# Side-chain changes in a minibinder against biotin-protein ligase

The target is biotin-protein ligase from Flavobacteriaceae.

Target sequence: MQIIKLNAIDSTNVYLRGLVSEIPLEDFAVVTAEYQSNGRGQRATKWESEKSKNLIISILKKDIRLKLENQFMLNIIVSLAVHKTLKALQIPNLSIKWPNDILSRQNKIGGILIDLVTKKNKIDHAIIGIGLNVNQIEFEQLPKAASLKKITGINYDLNELLHYLVDNLKYYFNQQDHNLQRELYSTLLFRKGKPSTFLNPQNESFSGIIEGVSTHGKLIINTEKGLQEFDLKSIQLMY

Starting binder sequence: MSKKEFAKRVAALQLKAINKVLTDDLREVTLRDDDSDITVIGTRNDDGSVTARGEDMDGEEVTATLEQVD

This is the structural model for those sequences.
């Protein structure tokens, strides 16, 4: 396994994307950083991290045999791998907040950001960004953030966690039953089956019950108008 | 030059240094980008890993270490 360890970078995903164009890299090549100054979440949200406290990684995935329209299967696979890793550490009350957040109770402990590189409308490779809050205990200006250490009181070895996470990624990428993986992902959704309040792009609230995710990665919500599918830009879950 | 563009050039030079250490089987290499006044030193460590050292725009050390783990 190739690992590139950085003491500081603006973005590990940007770094790895550039590296792939410069030298040949193995499948599952890893870039890690002790500190990331310009971390990004989904919808350009900010990811804050203290130096050497957290797992900040980007992973190269090659040989992706998915149609571009089914690209959310990558988010499902990566979310399952992160969930399996954290469950084995006995992190309590784990869930996946669609599309790419990992929670313990209502606290975000991790995030996933996948950058696709396409050629001729086909997926060539993916840059899989994963951030986990591991040993950081202070989260200035992030009231819903927590870490593994803050939750369990245990200090975790980042290198051991990295290797275990990569092993679980390989496990789920090697599984071929995508329907089963989508079903498992759906069972892990934050607030699945619970009445919840959402905001539309006009900042108007509506009620609904999360039922699952579509084959194209849209959130399925049973509203007063019936079952509807939503993309990320069309809703925000209140919690 | 912005801090972001400077960091991008440092990273690119670090990758070149690592690659040169590996392909030319060197213990150490020093690379300089005259256009940006950036210097990076690549070193093969005793464990076989390769570290490229440079500085960001504020003069703080930035490192990249390539490891091969079986």
């Amino acid at each position: 396994m190739q690992i590139i360890k950085l003491n500081a970078i603006d973005s590990t995903n940007v770094y790895l994307r550039g590296l792939v164009s410069e030298i040949p890299l193995e499948d599952f090549a890893v870039v890690t950083a002790e500190y990331q100054s310009n971390g990004r979440g989904q919808r350009a949200t900010k990811w804050e991290s203290e130096k050497s406290k957290n797992l900040i990684i980007s992973i190269l995935k090659k040989d992706i045999r998915l149609k571009l329209e089914n690209q959310f299967m990558l988010n499902i696979i990566v979310s399952l791998a992160v969930h399996k890793t954290l469950k084995a550490l006995q992190i309590p009350n784990l869930s996946i907040k669609w599309p790419n957040d990992i929670l313990s109770r209502q606290n975000k402990i991790g995030g996933i950001l996948i950058d696709l590189v396409t050629k001729k409308n086909k997926i060539d490779h993916a840059i899989i960004g994963i951030g986990l809050n591991v040993n950081q205990i202070e989260f200035e200006q992030l009231p819903k953030a927590a870490s593994l250490k803050k939750i369990t009181g245990i200090n975790y070895d980042l290198n051991e966690l990295l290797h275990y996470l990569v092993d679980n990624l390989k496990y789920y990428f090697n599984q071929q039953d995508h329907n089963l993986q989508r079903e498992l992902y759906s069972t892990l959704l934050f607030r699945k089956g619970k009445p919840s309040t959402f905001l539309n792009p006009q900042n108007e609230s509506f009620s609904g019950i999360i039922e699952g995710v579509s084959t194209h990665g849209k959130l399925i919500i049973n509203t007063e108008k019936g079952l509807q599918e939503f993309d990320l830009k069309s809703i925000q879950l209140m919690y | 030059m912005s801090k972001k563009e400077f960091a991008k050039r440092v990273a690119a030079l670090q990758l070149k240094a690592i690659n040169k250490v590996l392909t030319d089987d060197l213990r150490e290499v020093t690379l300089r980008d005259d256009d940006s006044d950036i210097t990076v030193i690549g070193t093969r460590n005793d464990d076989g890993s390769v570290t490229a050292r440079g500085e960001d725009m504020d003069g703080e050390e930035v490192t990249a270490t390539l490891e091969q783990v079986d």

Every structure and outcome here is computed rather than measured, with each effect drawn from a comparison of predicted complexes.

## The fourth strand and the helix face

Carrying E67D, the first design is predicted to interact more weakly with the target than its parent, the starting binder. Glu67, on the binder's fourth strand, pairs its backbone with target Ile3 and forms a salt bridge with target Lys5 while lying against it. Aspartate keeps the charge but is one methylene shorter and may reach Lys5 less well, although this design cannot be placed reliably on the target. The mutation is dropped.

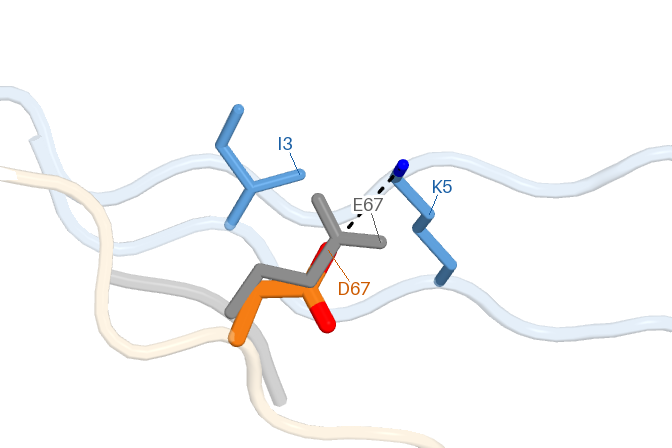
E67D, with the old side chain in gray, the new one in orange, and target Ile3 and Lys5 in blue. Throughout, dashed lines are the polar contacts of just the one model drawn; the text follows the consensus of the predictions, so the two can differ.

Set against the parent, the design with Q14A, N19D, L66I and V69D shows inferior predicted binding and is discarded. In the parent, Asn19 rests on target Ile23, Leu66 on target Ile4 and Val69 on target Ile3, while Gln14 has no stable partner. Two new carboxylates beside hydrophobic residues are plausibly unfavorable, but with four changes and no dependable model of the complex, the cause remains open.

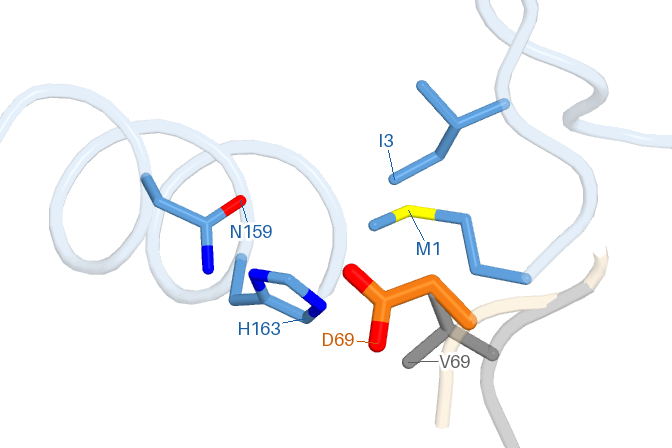
V69D, shown with target Met1, Ile3, Asn159 and His163.

Together, K8R, A12I, L15M and V62K are expected to make the binder superior to the parent. On the binder's helix, Leu15 lay against target Tyr15 and Leu19, whereas Met15 spans target Ile4, Leu19 and Ile23, a hydrophobic patch that may suit its flexible chain. Binder Ile12 reaches target Glu22, with which alanine had no steady contact. Arg8 grazes the same glutamate, and Lys62 skims the target loop from Asn7 to Ile9, where valine brushed only Asn7. Binder Leu66 loses its packing against target Ile4. No single mutation can be credited, and all four pass into the new parent.

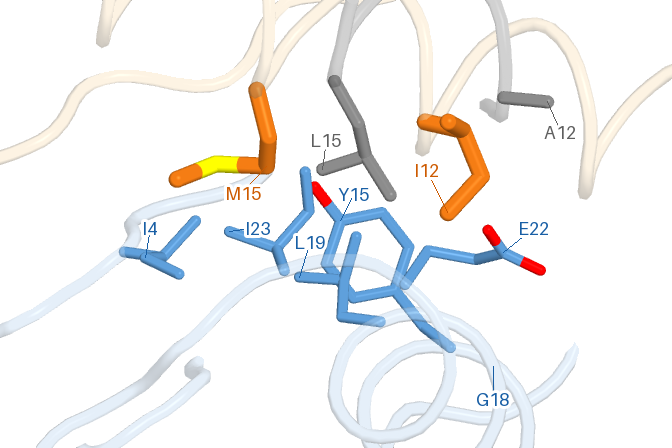
L15M and A12I, shown with target Ile4, Tyr15, Leu19, Glu22 and Ile23.

K16L renders the binder less potent in predicted binding and is not kept. Both lysine and leucine lie against target Ile23, so the contacts do not explain the loss.

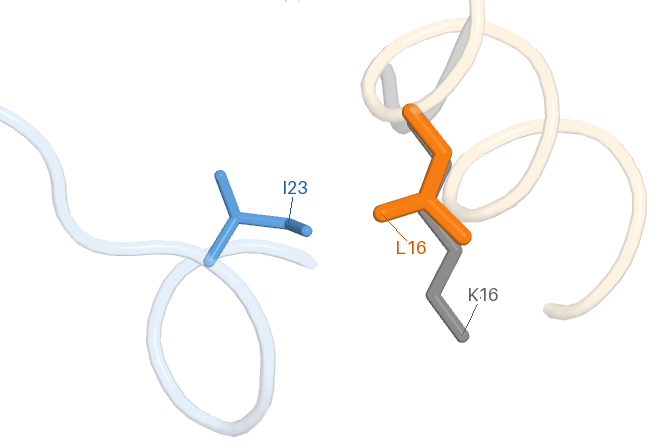
K16L beside target Ile23.

T63L makes no appreciable difference to modelled complex formation. Leucine adds packing against target Asn7 and preserves the backbone hydrogen bonds to it, while binder Lys62 gains a hydrogen bond to the backbone of target Ala8. Position 63 appears to work mainly through its main chain, and the parent retains threonine.

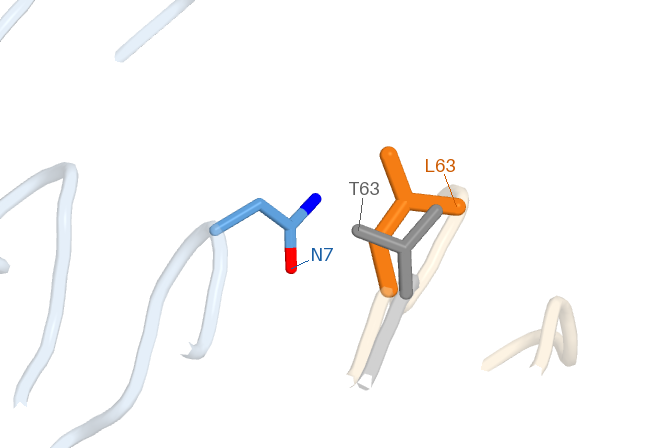
T63L beside target Asn7.

With I12D and Q68V, the design is predicted to bind worse than the parent. Where binder Ile12 leaned on target Glu22, aspartate brings one negative charge close to another. Binder Gln68 lightly touched target Met1, Gln2 and Glu26, and valine brushes only Met1. Elsewhere, Lys62 gains a hydrogen bond to the backbone of target Ala8, and Val69 loses its packing on target His163. Repulsion is a likely cause, though it is not isolated, and neither mutation is retained.

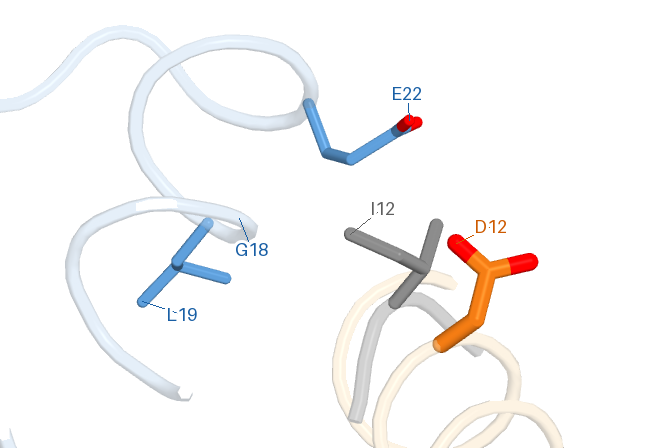
I12D, shown with target Gly18, Leu19 and Glu22.

## Along the strand pairing

Carrying K62M, the binder forms a predicted interaction that roughly matches the parent's. Lysine only skimmed target Asn7, Ala8 and Ile9, and methionine skims Asn7 alone, while binder Val69 again loses its packing on target His163. The charge at position 62 seems to matter little in this parent, which stays unchanged.

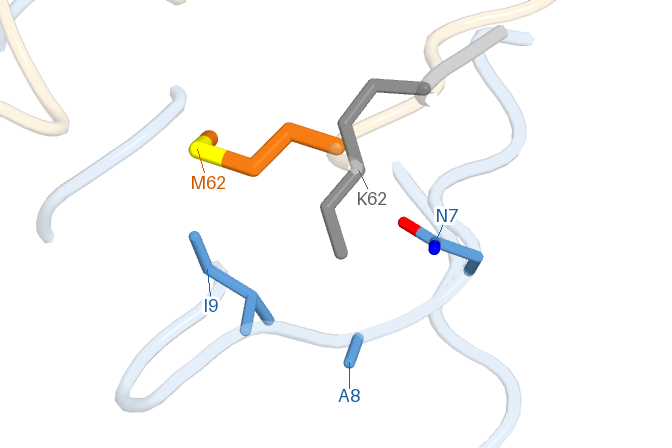
K62M, shown with target Asn7, Ala8 and Ile9.

When the design with V10F, R32K and E67I is compared with the parent, its computed binding is superior. Binder Ile67 gives up the salt bridge to target Lys5 but still lies along that side chain and pairs with the backbone of target Ile3. A β-branched residue favors strand geometry and may steady this pairing. Neither position 10 nor position 32 contacts the target steadily, before or after. Binder Gln14, however, gains a hydrogen bond to target Tyr15, and Lys62 settles against target Ala8. The contributions cannot be separated, and all three mutations are carried forward.

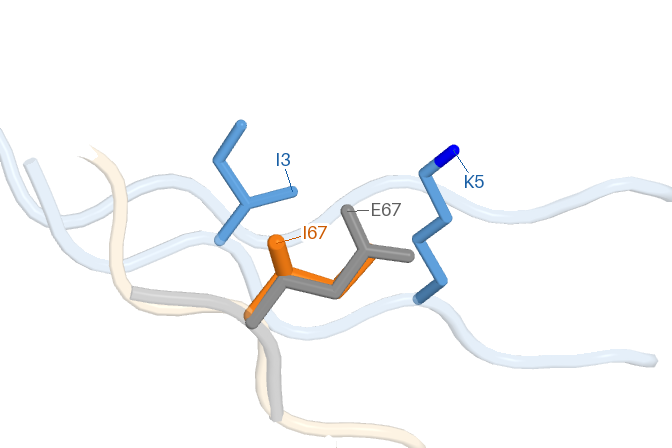
E67I, shown with target Ile3 and Lys5.

In terms of predicted binding, M15L, K32T, L66I and I67E make the design far inferior to the parent. Binder Leu15 meets the same hydrophobic residues as methionine, Ile66 firms up a faint contact with target Ile4, and Thr32 has no steady partner. Glu67 recovers the salt bridge to target Lys5 but lacks the backbone bond to target Ile3. Binder Gln14 also loses its bond to target Tyr15, and Val69 its packing on target His163. The lost hydrogen bonds may outweigh the restored charge pair, and the set is rejected.

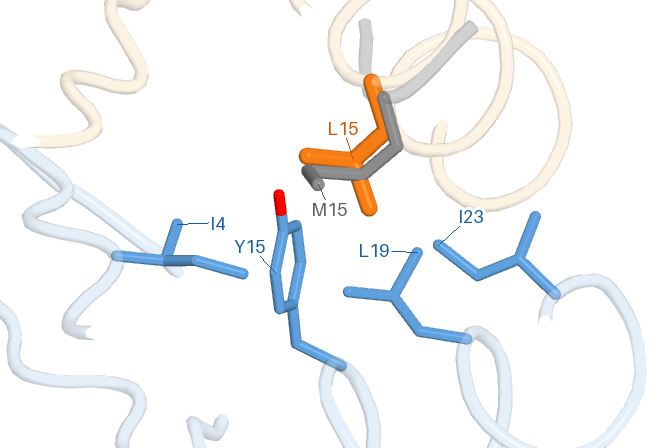
M15L, shown with target Ile4, Tyr15, Leu19 and Ile23.

## The helix, the target loop and the surrounding scaffold

T23S renders the binder more potent in modelled binding and enters the parent. Neither threonine nor serine at this helix position touches the target steadily, so the contacts leave the gain unexplained.

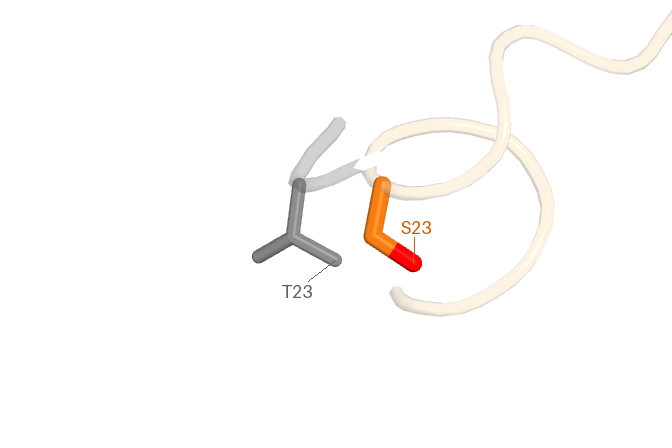
T23S, with no target residue close enough to be drawn.

For Q14M, K16R and K62L, the predicted consequence is a large loss in complex formation. Binder Met14 only grazes target Tyr15, to which glutamine made a hydrogen bond. Arg16 brushes target Ile23 and Leu62 rests on target Ala8, much as the two lysines did. The missing hydrogen bond is the clearest change and a plausible cause, although the other mutations may contribute. None is kept.

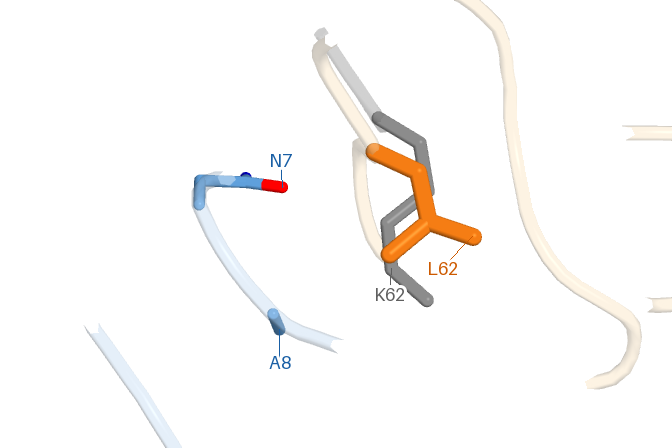
K62L, shown with target Asn7 and Ala8.

Carrying I12H and K62L, the design is expected to bind far worse than the parent and is set aside. Binder His12 replaces packing against target Glu22 with a hydrogen bond, and Leu62 only skims target Asn7 and Ala8, where lysine sat against Ala8. A polar bond may be a poor substitute for aliphatic packing at position 12, but K62L is common to this design and the previous one and could share responsibility.

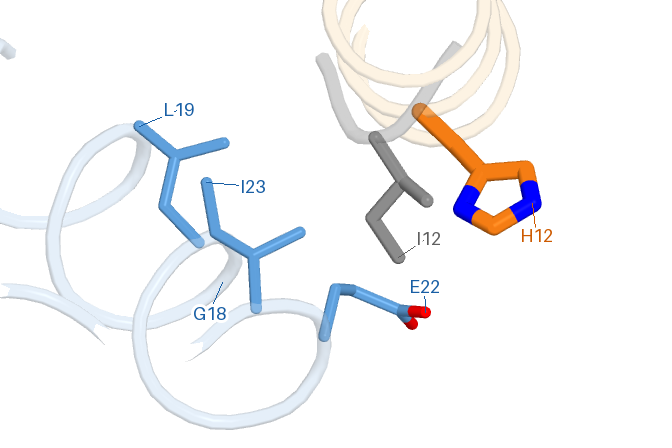
I12H, shown with target Gly18, Leu19, Glu22 and Ile23.

With I41T, the modelled interaction is about as strong as the parent's. Neither residue at this position on the binder's second strand has a lasting target contact, and isoleucine stays.

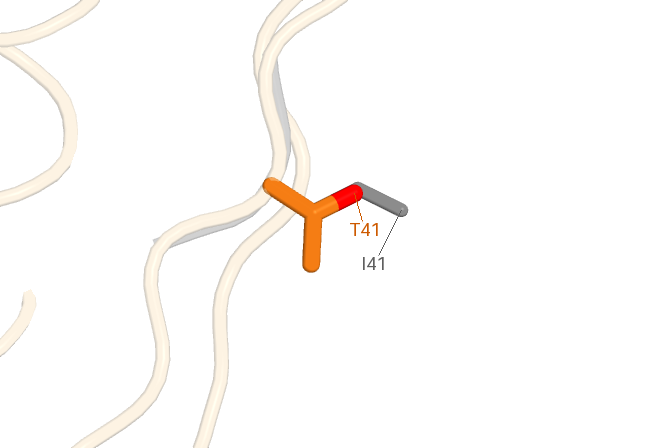
I41T, with no target residue near enough to be shown.

Set against the parent, the Q68I design is practically indistinguishable in predicted binding and is not adopted. Glutamine's light contacts with target Met1, Gln2 and Glu26 shrink to Met1 alone, which suggests that they contribute little.

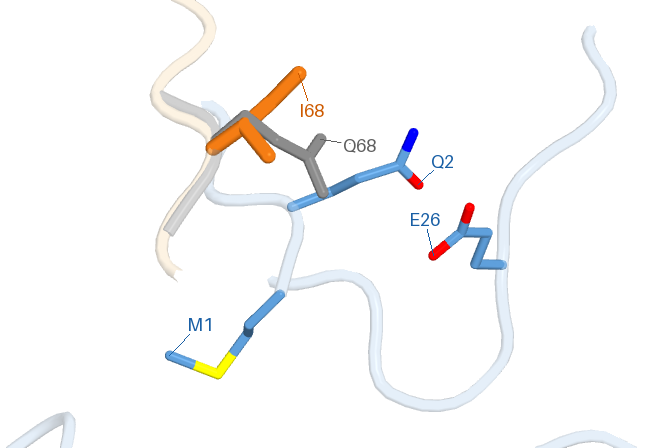
Q68I, shown with target Met1, Gln2 and Glu26.

V40I and G42A are predicted to make the binder superior to the parent, and both are carried forward. These second-strand positions have no steady target contact before or after. Each mutation adds one carbon and might improve packing within the binder, but the interface contacts offer no explanation.

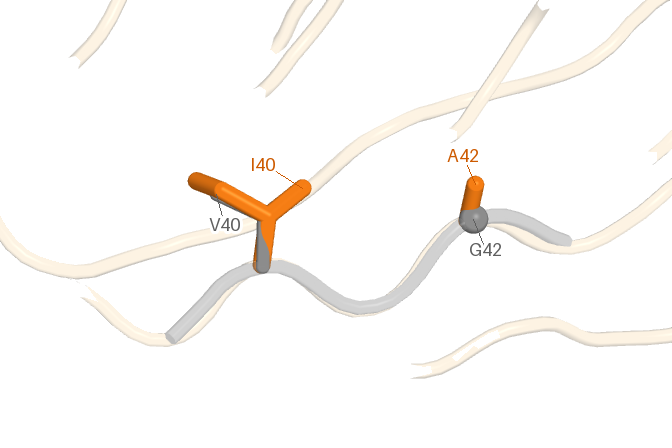
V40I and G42A, with no target residue close enough to be drawn.

A11L and M15L render the design far less potent in computed binding, and both are dropped. Binder Ala11 sat against target Tyr15, and the larger leucine also reaches target Leu19. Binder Leu15 keeps target Leu19 and Ile23 but loses methionine's contact with Ile4. Extra bulk at position 11 may disturb the seating of the helix, or the shorter reach at position 15 may be costly; this design cannot distinguish the two.

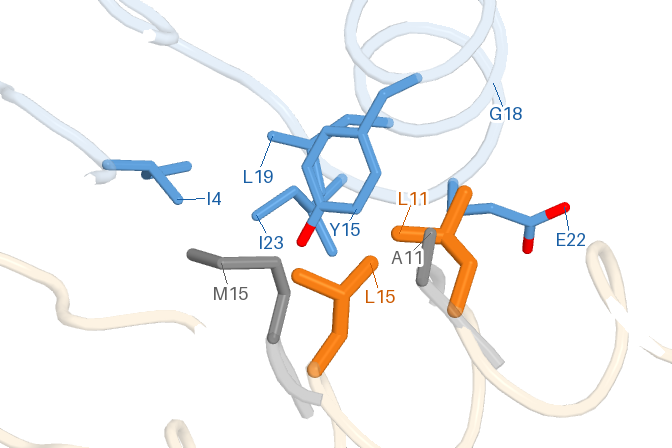
M15L and A11L, shown with target Ile4, Tyr15, Leu19 and Ile23.

Q14W brings a large loss in predicted complex formation and is rejected. Tryptophan lies against target Tyr15 in place of glutamine's hydrogen bond, and binder Lys62 loses its packing on target Ala8. This single mutation shows that position 14 matters, and suggests that a bulky aromatic contact cannot replace the polar one.

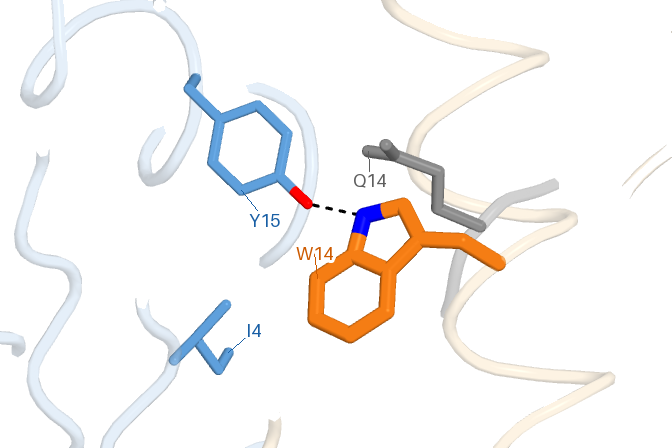
Q14W, shown with target Ile4 and Tyr15.

Carrying Q14S and K62Q, the design is predicted to bind far worse than the parent, which is retained. Binder Ser14 is polar but scarcely reaches target Tyr15. Gln62 trades packing on target Ala8 for hydrogen bonds to target Asn7 and the Ala8 backbone. The effects are not separated, but the result fits a need for both length and hydrogen bonding at position 14.

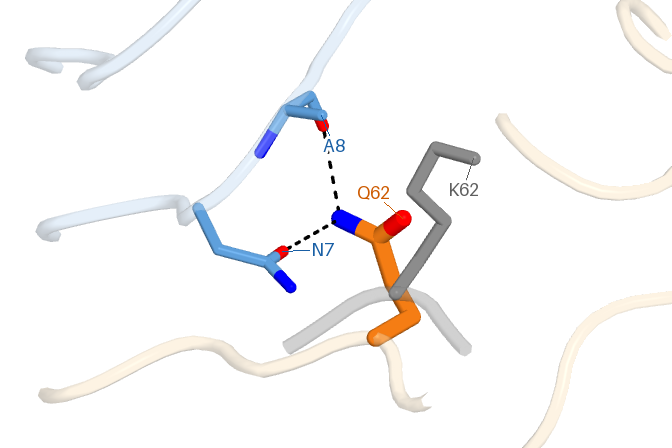
K62Q, shown with target Asn7 and Ala8.

## The interface as a whole

The best design carries K8R, V10F, A12I, L15M, T23S, R32K, V40I, G42A, V62K and E67I. Its interface is modelled with confidence, and it is predicted to bind far better than the starting binder.

Final binder sequence: MSKKEFARRFAILQMKAINKVLSDDLREVTLKDDDSDITIIATRNDDGSVTARGEDMDGEEKTATLIQVD

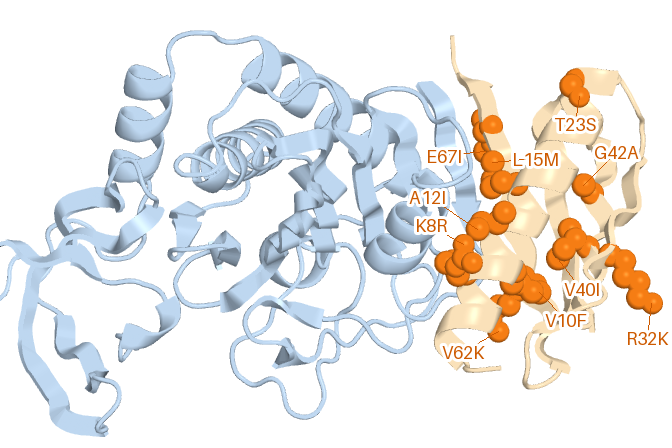
The final complex, with the target in pale blue, the binder in pale orange, and side chains that differ from the start as orange spheres.

The predictions favor a binder strand that pairs with the target's N-terminal segment, with backbone hydrogen bonds from binder Thr63, Thr65, Ile67 and Val69 to target Asn7, Lys5, Ile3 and Met1, respectively. Isoleucine serves at position 67 without a salt bridge, whereas aspartate fares poorly. Positions 63 and 68 each tolerate a hydrophobic replacement, and binder Lys62 rests on target Ala8.

On the binder's helix, the predictions favor a small Ala11 and a hydrogen-bonding Gln14 against target Tyr15, and a flexible Met15 across target Ile4, Leu19 and Ile23. Target Glu22 is met by aliphatic packing from Ile12 and a salt bridge from Arg8. They disfavor tryptophan at position 14 and leucine at 16 and, on the weaker evidence of combined mutations, other replacements of Gln14, aspartate or histidine at 12, and leucine at 11, 15 or 62. Small changes away from the interface can also improve predicted binding, while an added contact does not guarantee a gain.